# Design review: a minibinder for phage antitermination protein Q

The target is phage antitermination protein Q from *Moraxella caviae*.

Target sequence: MHEELIEWGKWARNNPDKLSYKSQWYEMIMRGNVPSKGGSYQITDEHALRIDCAVARLVRYSALLGRVFCLRYLLRLSERDIARDDFVSGAFNKHRRANRADVREALHKAEGFIASCLTQSA

Starting binder sequence: SIYSEEEKFDFEMMLATVLYRLRRQPGMTEEELNEYRERLLSIFNEGKLEEAKKEMSKIMDEIIANQ

This is the structural model for those sequences.
Amino acid sequence: MHEELIEWGKWARNNPDKLSYKSQWYEMIMRGNVPSKGGSYQITDEHALRIDCAVARLVRYSALLGRVFCLRYLLRLSERDIARDDFVSGAFNKHRRANRADVREALHKAEGFIASCLTQSA
Amino acid sequence: SIYSEEEKFDFEMMLATVLYRLRRQPGMTEEELNEYRERLLSIFNEGKLEEAKKEMSKIMDEIIANQ
Repeated sequence: MHEELIEWGKWARNNPDKLSYKSQWYEMIMRGNVPSKGGSYQITDEHALRIDCAVARLVRYSALLGRVFCLRYLLRLSERDIARDDFVSGAFNKHRRANRADVREALHKAEGFIASCLTQSA
Repeated sequence: SIYSEEEKFDFEMMLATVLYRLRRQPGMTEEELNEYRERLLSIFNEGKLEEAKKEMSKIMDEIIANQ
């Protein structure tokens, strides 16, 4: 699953026009990140679009899980950097800042959600 | 809230992107970064989503121009 999501991230960074919700925040993320013309990804458009649909569902299901997922796989932030994000930092416990373990748990939940979406239909 | 969850998420993701890119700029202090954050949040909280997006896009253009 993790390797598959890394490949989805590569695909998404090279195909911004194909994302399901085509938001300006995605264009902003990709601005200044020029894909290598020789760069490659091993995921087909069809499979990548299935993952993208699952990510859109994830965002609607949980803004927190969707944000953590996108920061990890689209922006390629470390778990530490994700924990420091202005939104994520206070999202798990209002009495303390998020830590790396909180982010890791959220990523596992997000990945499980996406895996579940992928097994439900073609 | 005056925004849908999608609008709020979109703004928050754009803001996160701008702040991480600003933090990587030479000489950027945490105080200066907080000033950017507060200004953009103020615009957003006044119901001016499109103005906030335009301002964030302008900031990103300036960052890229200095690469």

All structures and binding outcomes described here are computed predictions, not measurements.

## 1. M14Y and R37K

The first candidate adds M14Y and R37K to the starting binder, the initial template, and predicted binding is greatly reduced. In the template, Met14 on helix 1 lies against target Gln24, Trp25 and Met28, while Arg37 on helix 2 forms a salt bridge with target Asp86. The candidate cannot be placed reliably, and neither substitution can be blamed alone. Both are dropped.

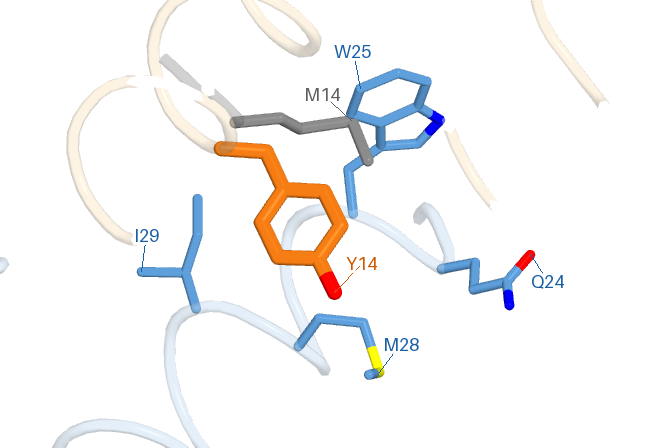
M14Y near target Gln24, Trp25 and Met28, with the old side chain gray, the new one orange and target residues blue. Dashes in these pictures mark polar contacts in a single prediction; the text counts only contacts that most of the models share.

## 2. Y20F

Y20F, on helix 1, leaves predicted binding essentially unchanged. Either ring rests on target Leu77, which suggests that the tyrosine hydroxyl contributes little. The template keeps Tyr20.

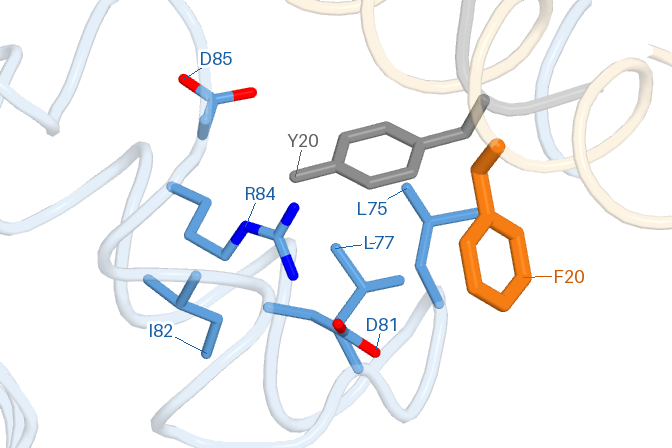
Y20F beside target Leu75, Leu77 and Asp85.

## 3. S57W

Predicted binding is improved by S57W on helix 3. The serine hydrogen-bonds to target Arg31; the tryptophan instead bonds to target Gln24 and lies across Glu27, Met28 and Arg31. The indole probably helps by covering more surface while still offering a hydrogen bond. This candidate becomes the template.

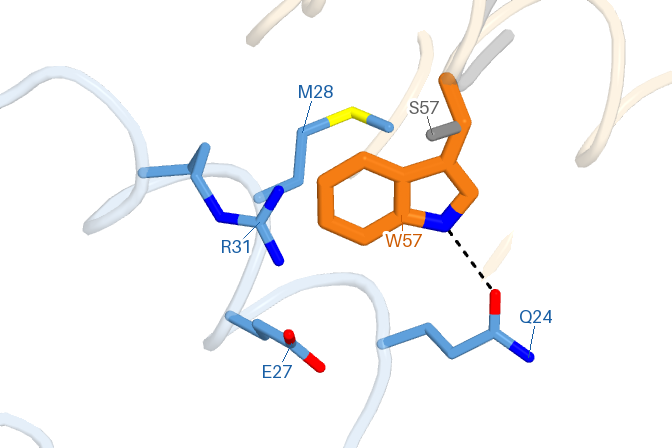
S57W with target Gln24, Glu27, Met28 and Arg31.

## 4. W57L

With W57L at the same position, predicted affinity is lower. Leucine still touches target Met28 and Arg31, but gives up the contact with Glu27 and the hydrogen bond to Gln24. A smaller, purely nonpolar side chain appears insufficient here, and Trp57 stays.

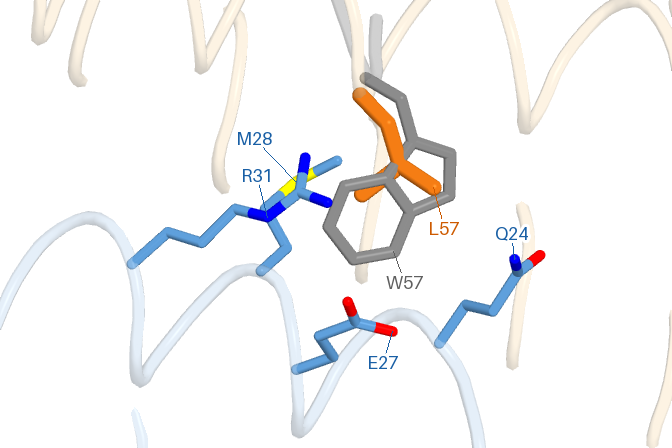
W57L facing target Gln24, Glu27, Met28 and Arg31.

## 5. L15K and R37Y

Together, L15K on helix 1 and R37Y on helix 2 reduce predicted binding. In the template, Leu15 meets target Phe87 and Arg37 pairs with target Asp86, whereas neither replacement holds a steady contact. Losing the nonpolar contact, the charge pair or both could account for the result. The template stands.

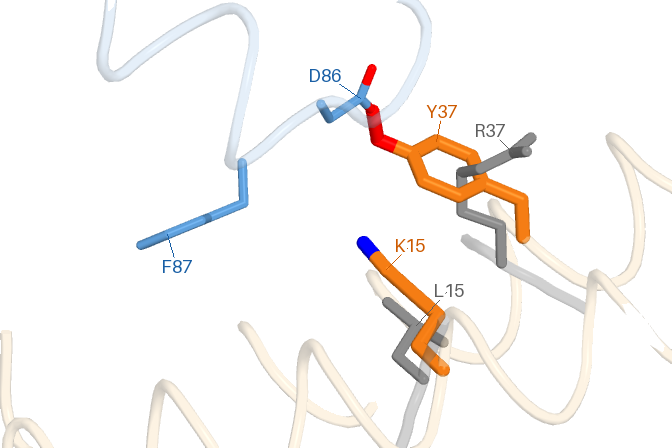
L15K and R37Y with target Asp86 and Phe87.

## 6. M60F

M60F, on helix 3, lowers predicted affinity. Methionine sits against target Met28; phenylalanine keeps that contact and also reaches target Arg31 and Gly32, but binder Ile64 loses touch with Arg31. The rigid ring may crowd its neighbour where a flexible chain fits. Met60 is retained.

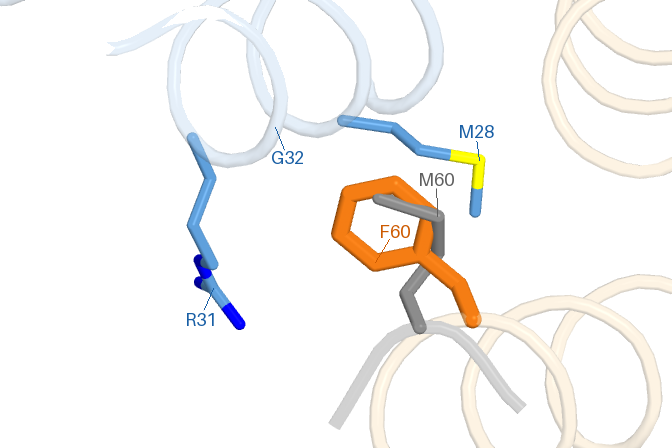
M60F beside target Met28, Arg31 and Gly32.

## 7. M14L

Predicted binding is sharply reduced by M14L alone. No dependable bound structure emerges to show what becomes of the contacts with target Gln24, Trp25 and Met28. Since leucine is similarly hydrophobic, the site seems to need methionine's slender, unbranched shape, which would also fit the result of candidate 1. Met14 stays.

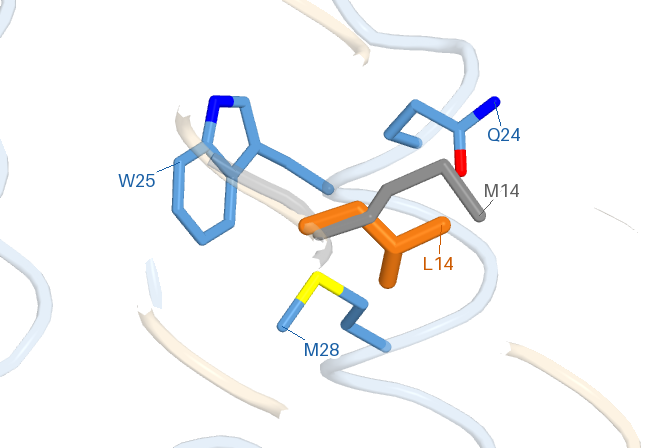
M14L with target Gln24, Trp25 and Met28.

## 8. F9Q

F9Q, early in helix 1, gives higher predicted affinity. Phenylalanine contacts target Trp25, Val59, Ala63, Gly66 and Arg67, while glutamine touches only Ala63 and Phe87. Further along the helix, binder Met13 and Ala16 gain contact with target Phe87 as binder Leu15 loses it, and Ala16 also meets target Asp86. Removing the ring may let the helix settle more favorably against this target loop. The substitution joins the template.

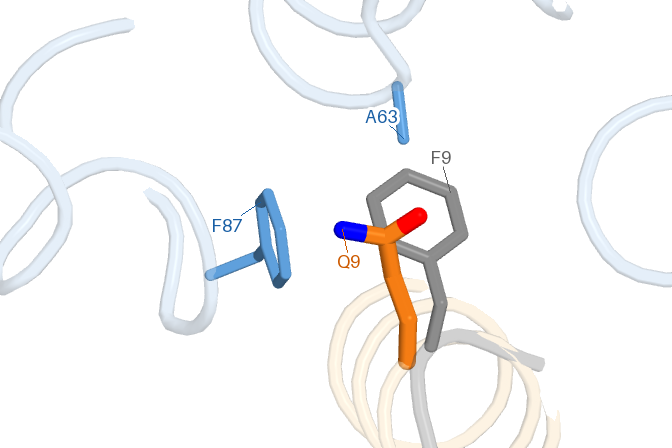
F9Q near target Ala63 and Phe87, with the old binder laid onto the new pose.

## 9. F11Y and Y20A

This candidate combines F11Y and Y20A on helix 1, and predicted binding is improved. Position 11 has no steady target contact before or after. Binder Tyr20 leans on target Leu75 and Leu77, whereas alanine only grazes Arg67 and Asp85.

New hydrogen bonds link the backbone of binder Ala16 to target Arg67, and binder Arg21 to the backbone of target Ile29. Less bulk at position 20 plausibly lets the helix draw closer, although neither substitution is tested alone. Both are carried forward.

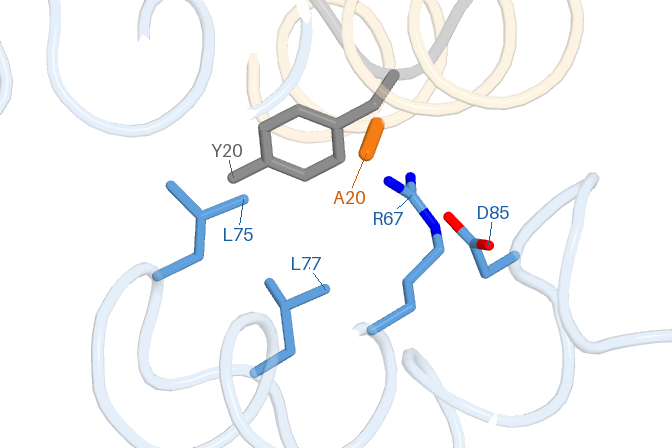
Y20A among target Arg67, Leu75, Leu77 and Asp85.

## 10. E12L and A16I

Predicted affinity is much lower with E12L and A16I on helix 1. Binder Glu12 only brushes target Phe87, while leucine engages Phe87 and Phe92. Isoleucine at 16 reaches target Leu71 and keeps Phe87, but lacks alanine's contact with Asp86 and backbone bond to Arg67. The binder shifts, and its Thr17 also loses a hydrogen bond to target Arg67. The added nonpolar bulk may push the helix out of position. Neither substitution is kept.

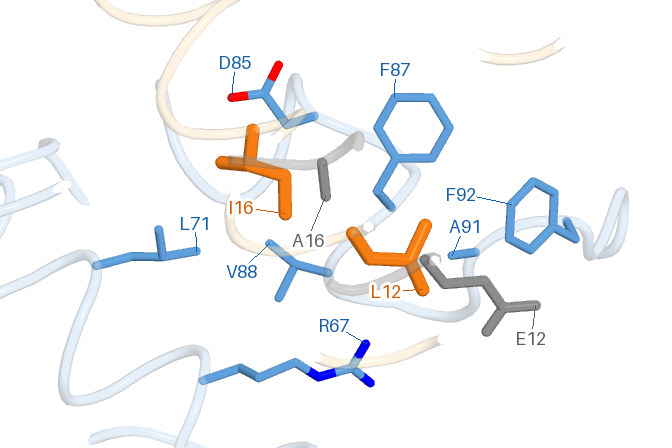
E12L and A16I with target Arg67, Leu71, Phe87 and Phe92.

## 11. R23Y and K53R

Pairing R23Y on helix 1 with K53R on helix 3 greatly reduces predicted binding. Binder Arg23 sits near the like-charged target Arg84 but forms a salt bridge with Asp86; tyrosine rests on Arg84 and forfeits the bridge. Binder Ala16 and Leu19 also lose target Asp86, while position 53 makes firmer contact with target Gln24. A loosened hold on Asp86 is a likely cause, though the substitutions are not separated. The template is retained.

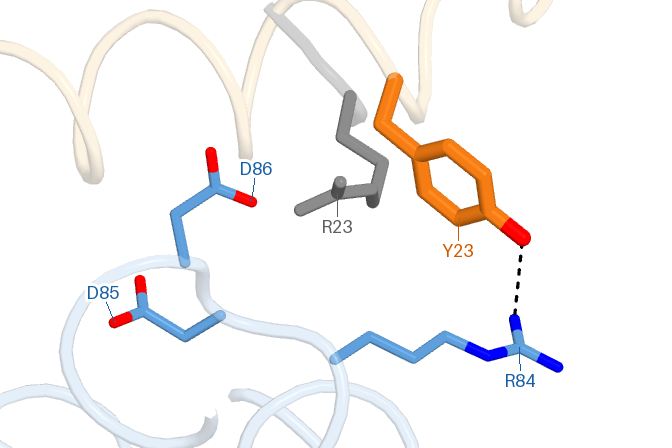
R23Y beside target Arg84, Asp85 and Asp86.

## 12. V18L and A20L

V18L and A20L, both on helix 1, result in lower predicted affinity. Although larger, Leu18 makes less contact with target Met28 than valine does. Leu20 reaches target Leu77, but the hydrogen bonds gained in candidate 9 disappear. This fits a preference for a small residue at 20, though V18L may contribute. Both are dropped.

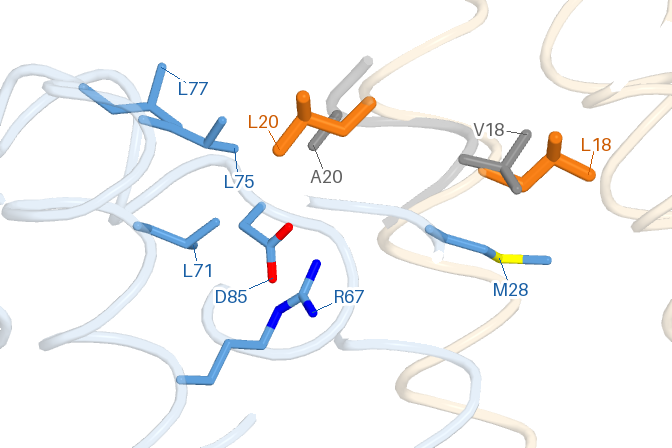
V18L and A20L with target Met28, Arg67, Leu75 and Leu77.

## 13. Q9I and I64E

With Q9I on helix 1 and I64E on helix 3, predicted binding is severely reduced. In the template, Gln9 touches target Phe87, and Ile64 covers target Arg31 and Gly32. The candidate's placement is too uncertain for contacts to explain the loss or assign it to either substitution. Neither is adopted.

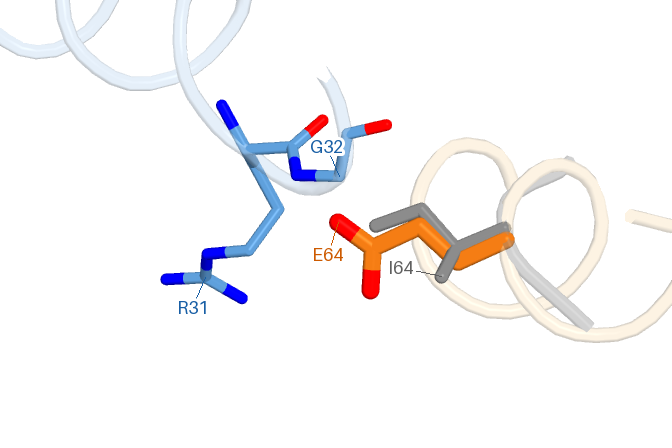
I64E near target Arg31 and Gly32, with the candidate laid onto the template's pose.

## 14. M60N

M60N leaves predicted affinity far lower. Methionine lies against target Met28 and Arg31, whereas the shorter, polar asparagine scarcely reaches Gly32. The binder moves, and its Ala16 loses contact with target Asp86 and the bond to Arg67. Taken with M60F, this suggests that position 60 needs both nonpolar reach and flexibility. The template keeps methionine.

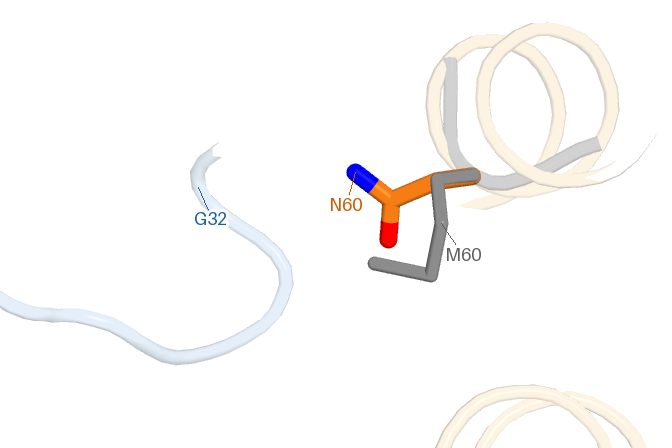
M60N near target Gly32, with the old binder laid onto the new pose.

## 15. W57Q

Predicted binding is about unchanged with W57Q. Glutamine trades the indole's packing and bond to target Gln24 for a hydrogen bond to target Arg31. Binder Lys53 now bonds to target Gln24 and binder Met56 meets target Met28, which may compensate. Similar contacts accompany Ser57 in the starting binder, however, so they do not fully explain why glutamine matches tryptophan. Trp57 stays.

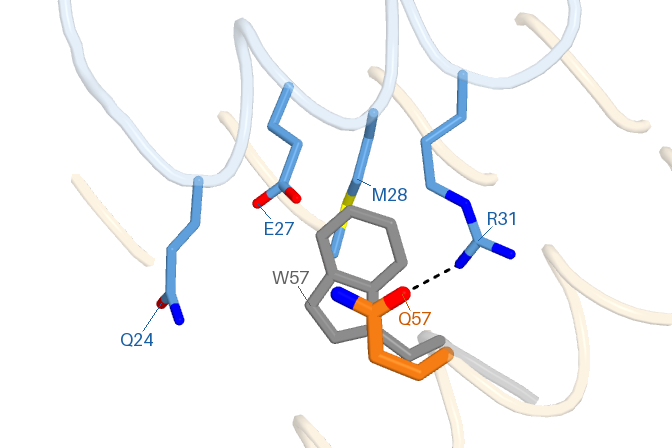
W57Q with target Gln24, Glu27, Met28 and Arg31.

## 16. R21P

R21P, on helix 1, brings a large reduction in predicted binding. Arginine hydrogen-bonds to the backbone of target Met28, Ile29 and Arg31 and rests on Leu75. Proline cannot donate those bonds and tends to break helices. Either effect could matter, but there is no reliable bound structure to distinguish them. Arg21 is kept.

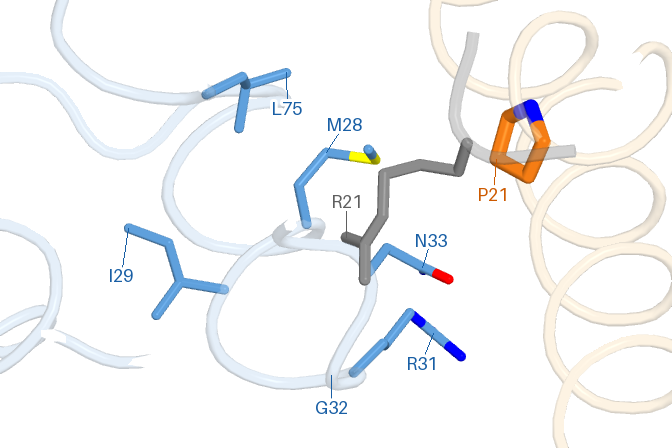
R21P with target Met28, Ile29, Arg31 and Leu75.

## The resulting design and what the target favors

The best design is candidate 9, which carries F9Q, F11Y, Y20A and S57W. Its predicted binding is greatly improved over the starting binder, and its interface is modelled with confidence.

Final sequence: SIYSEEEKQDYEMMLATVLARLRRQPGMTEEELNEYRERLLSIFNEGKLEEAKKEMWKIMDEIIANQ

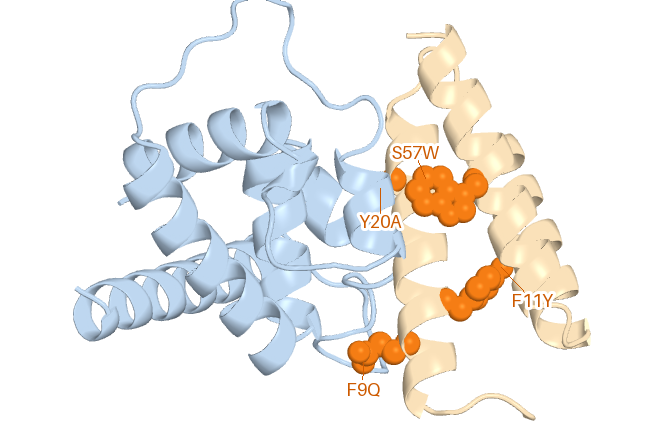
The final complex, with the target pale blue, the binder pale orange and side chains that differ from the start as orange spheres.

The predictions favor nonpolar cover around target Met28, supplied by binder Met14, Thr17, Val18, Trp57 and Met60, with Ile64 over the adjoining target loop. Flexible methionine is preferred at 14 and 60 to every replacement tried. Position 57 does best with a long side chain that can hydrogen-bond, either tryptophan or glutamine.

Along helix 1, the predictions favor glutamine over phenylalanine at 9, and arginine at 21 to reach the target backbone. Paired substitutions suggest, less firmly, small residues at binder positions 16 and 20 near target Arg67, and arginines at 23 and 37 to pair with target Asp86.

The changes to avoid, on these predictions, are proline within helix 1, replacement of Met14 or Met60, loss of the salt bridges to target Asp86, and added bulk that gains nonpolar contact at the cost of the hydrogen bonds to target Arg67.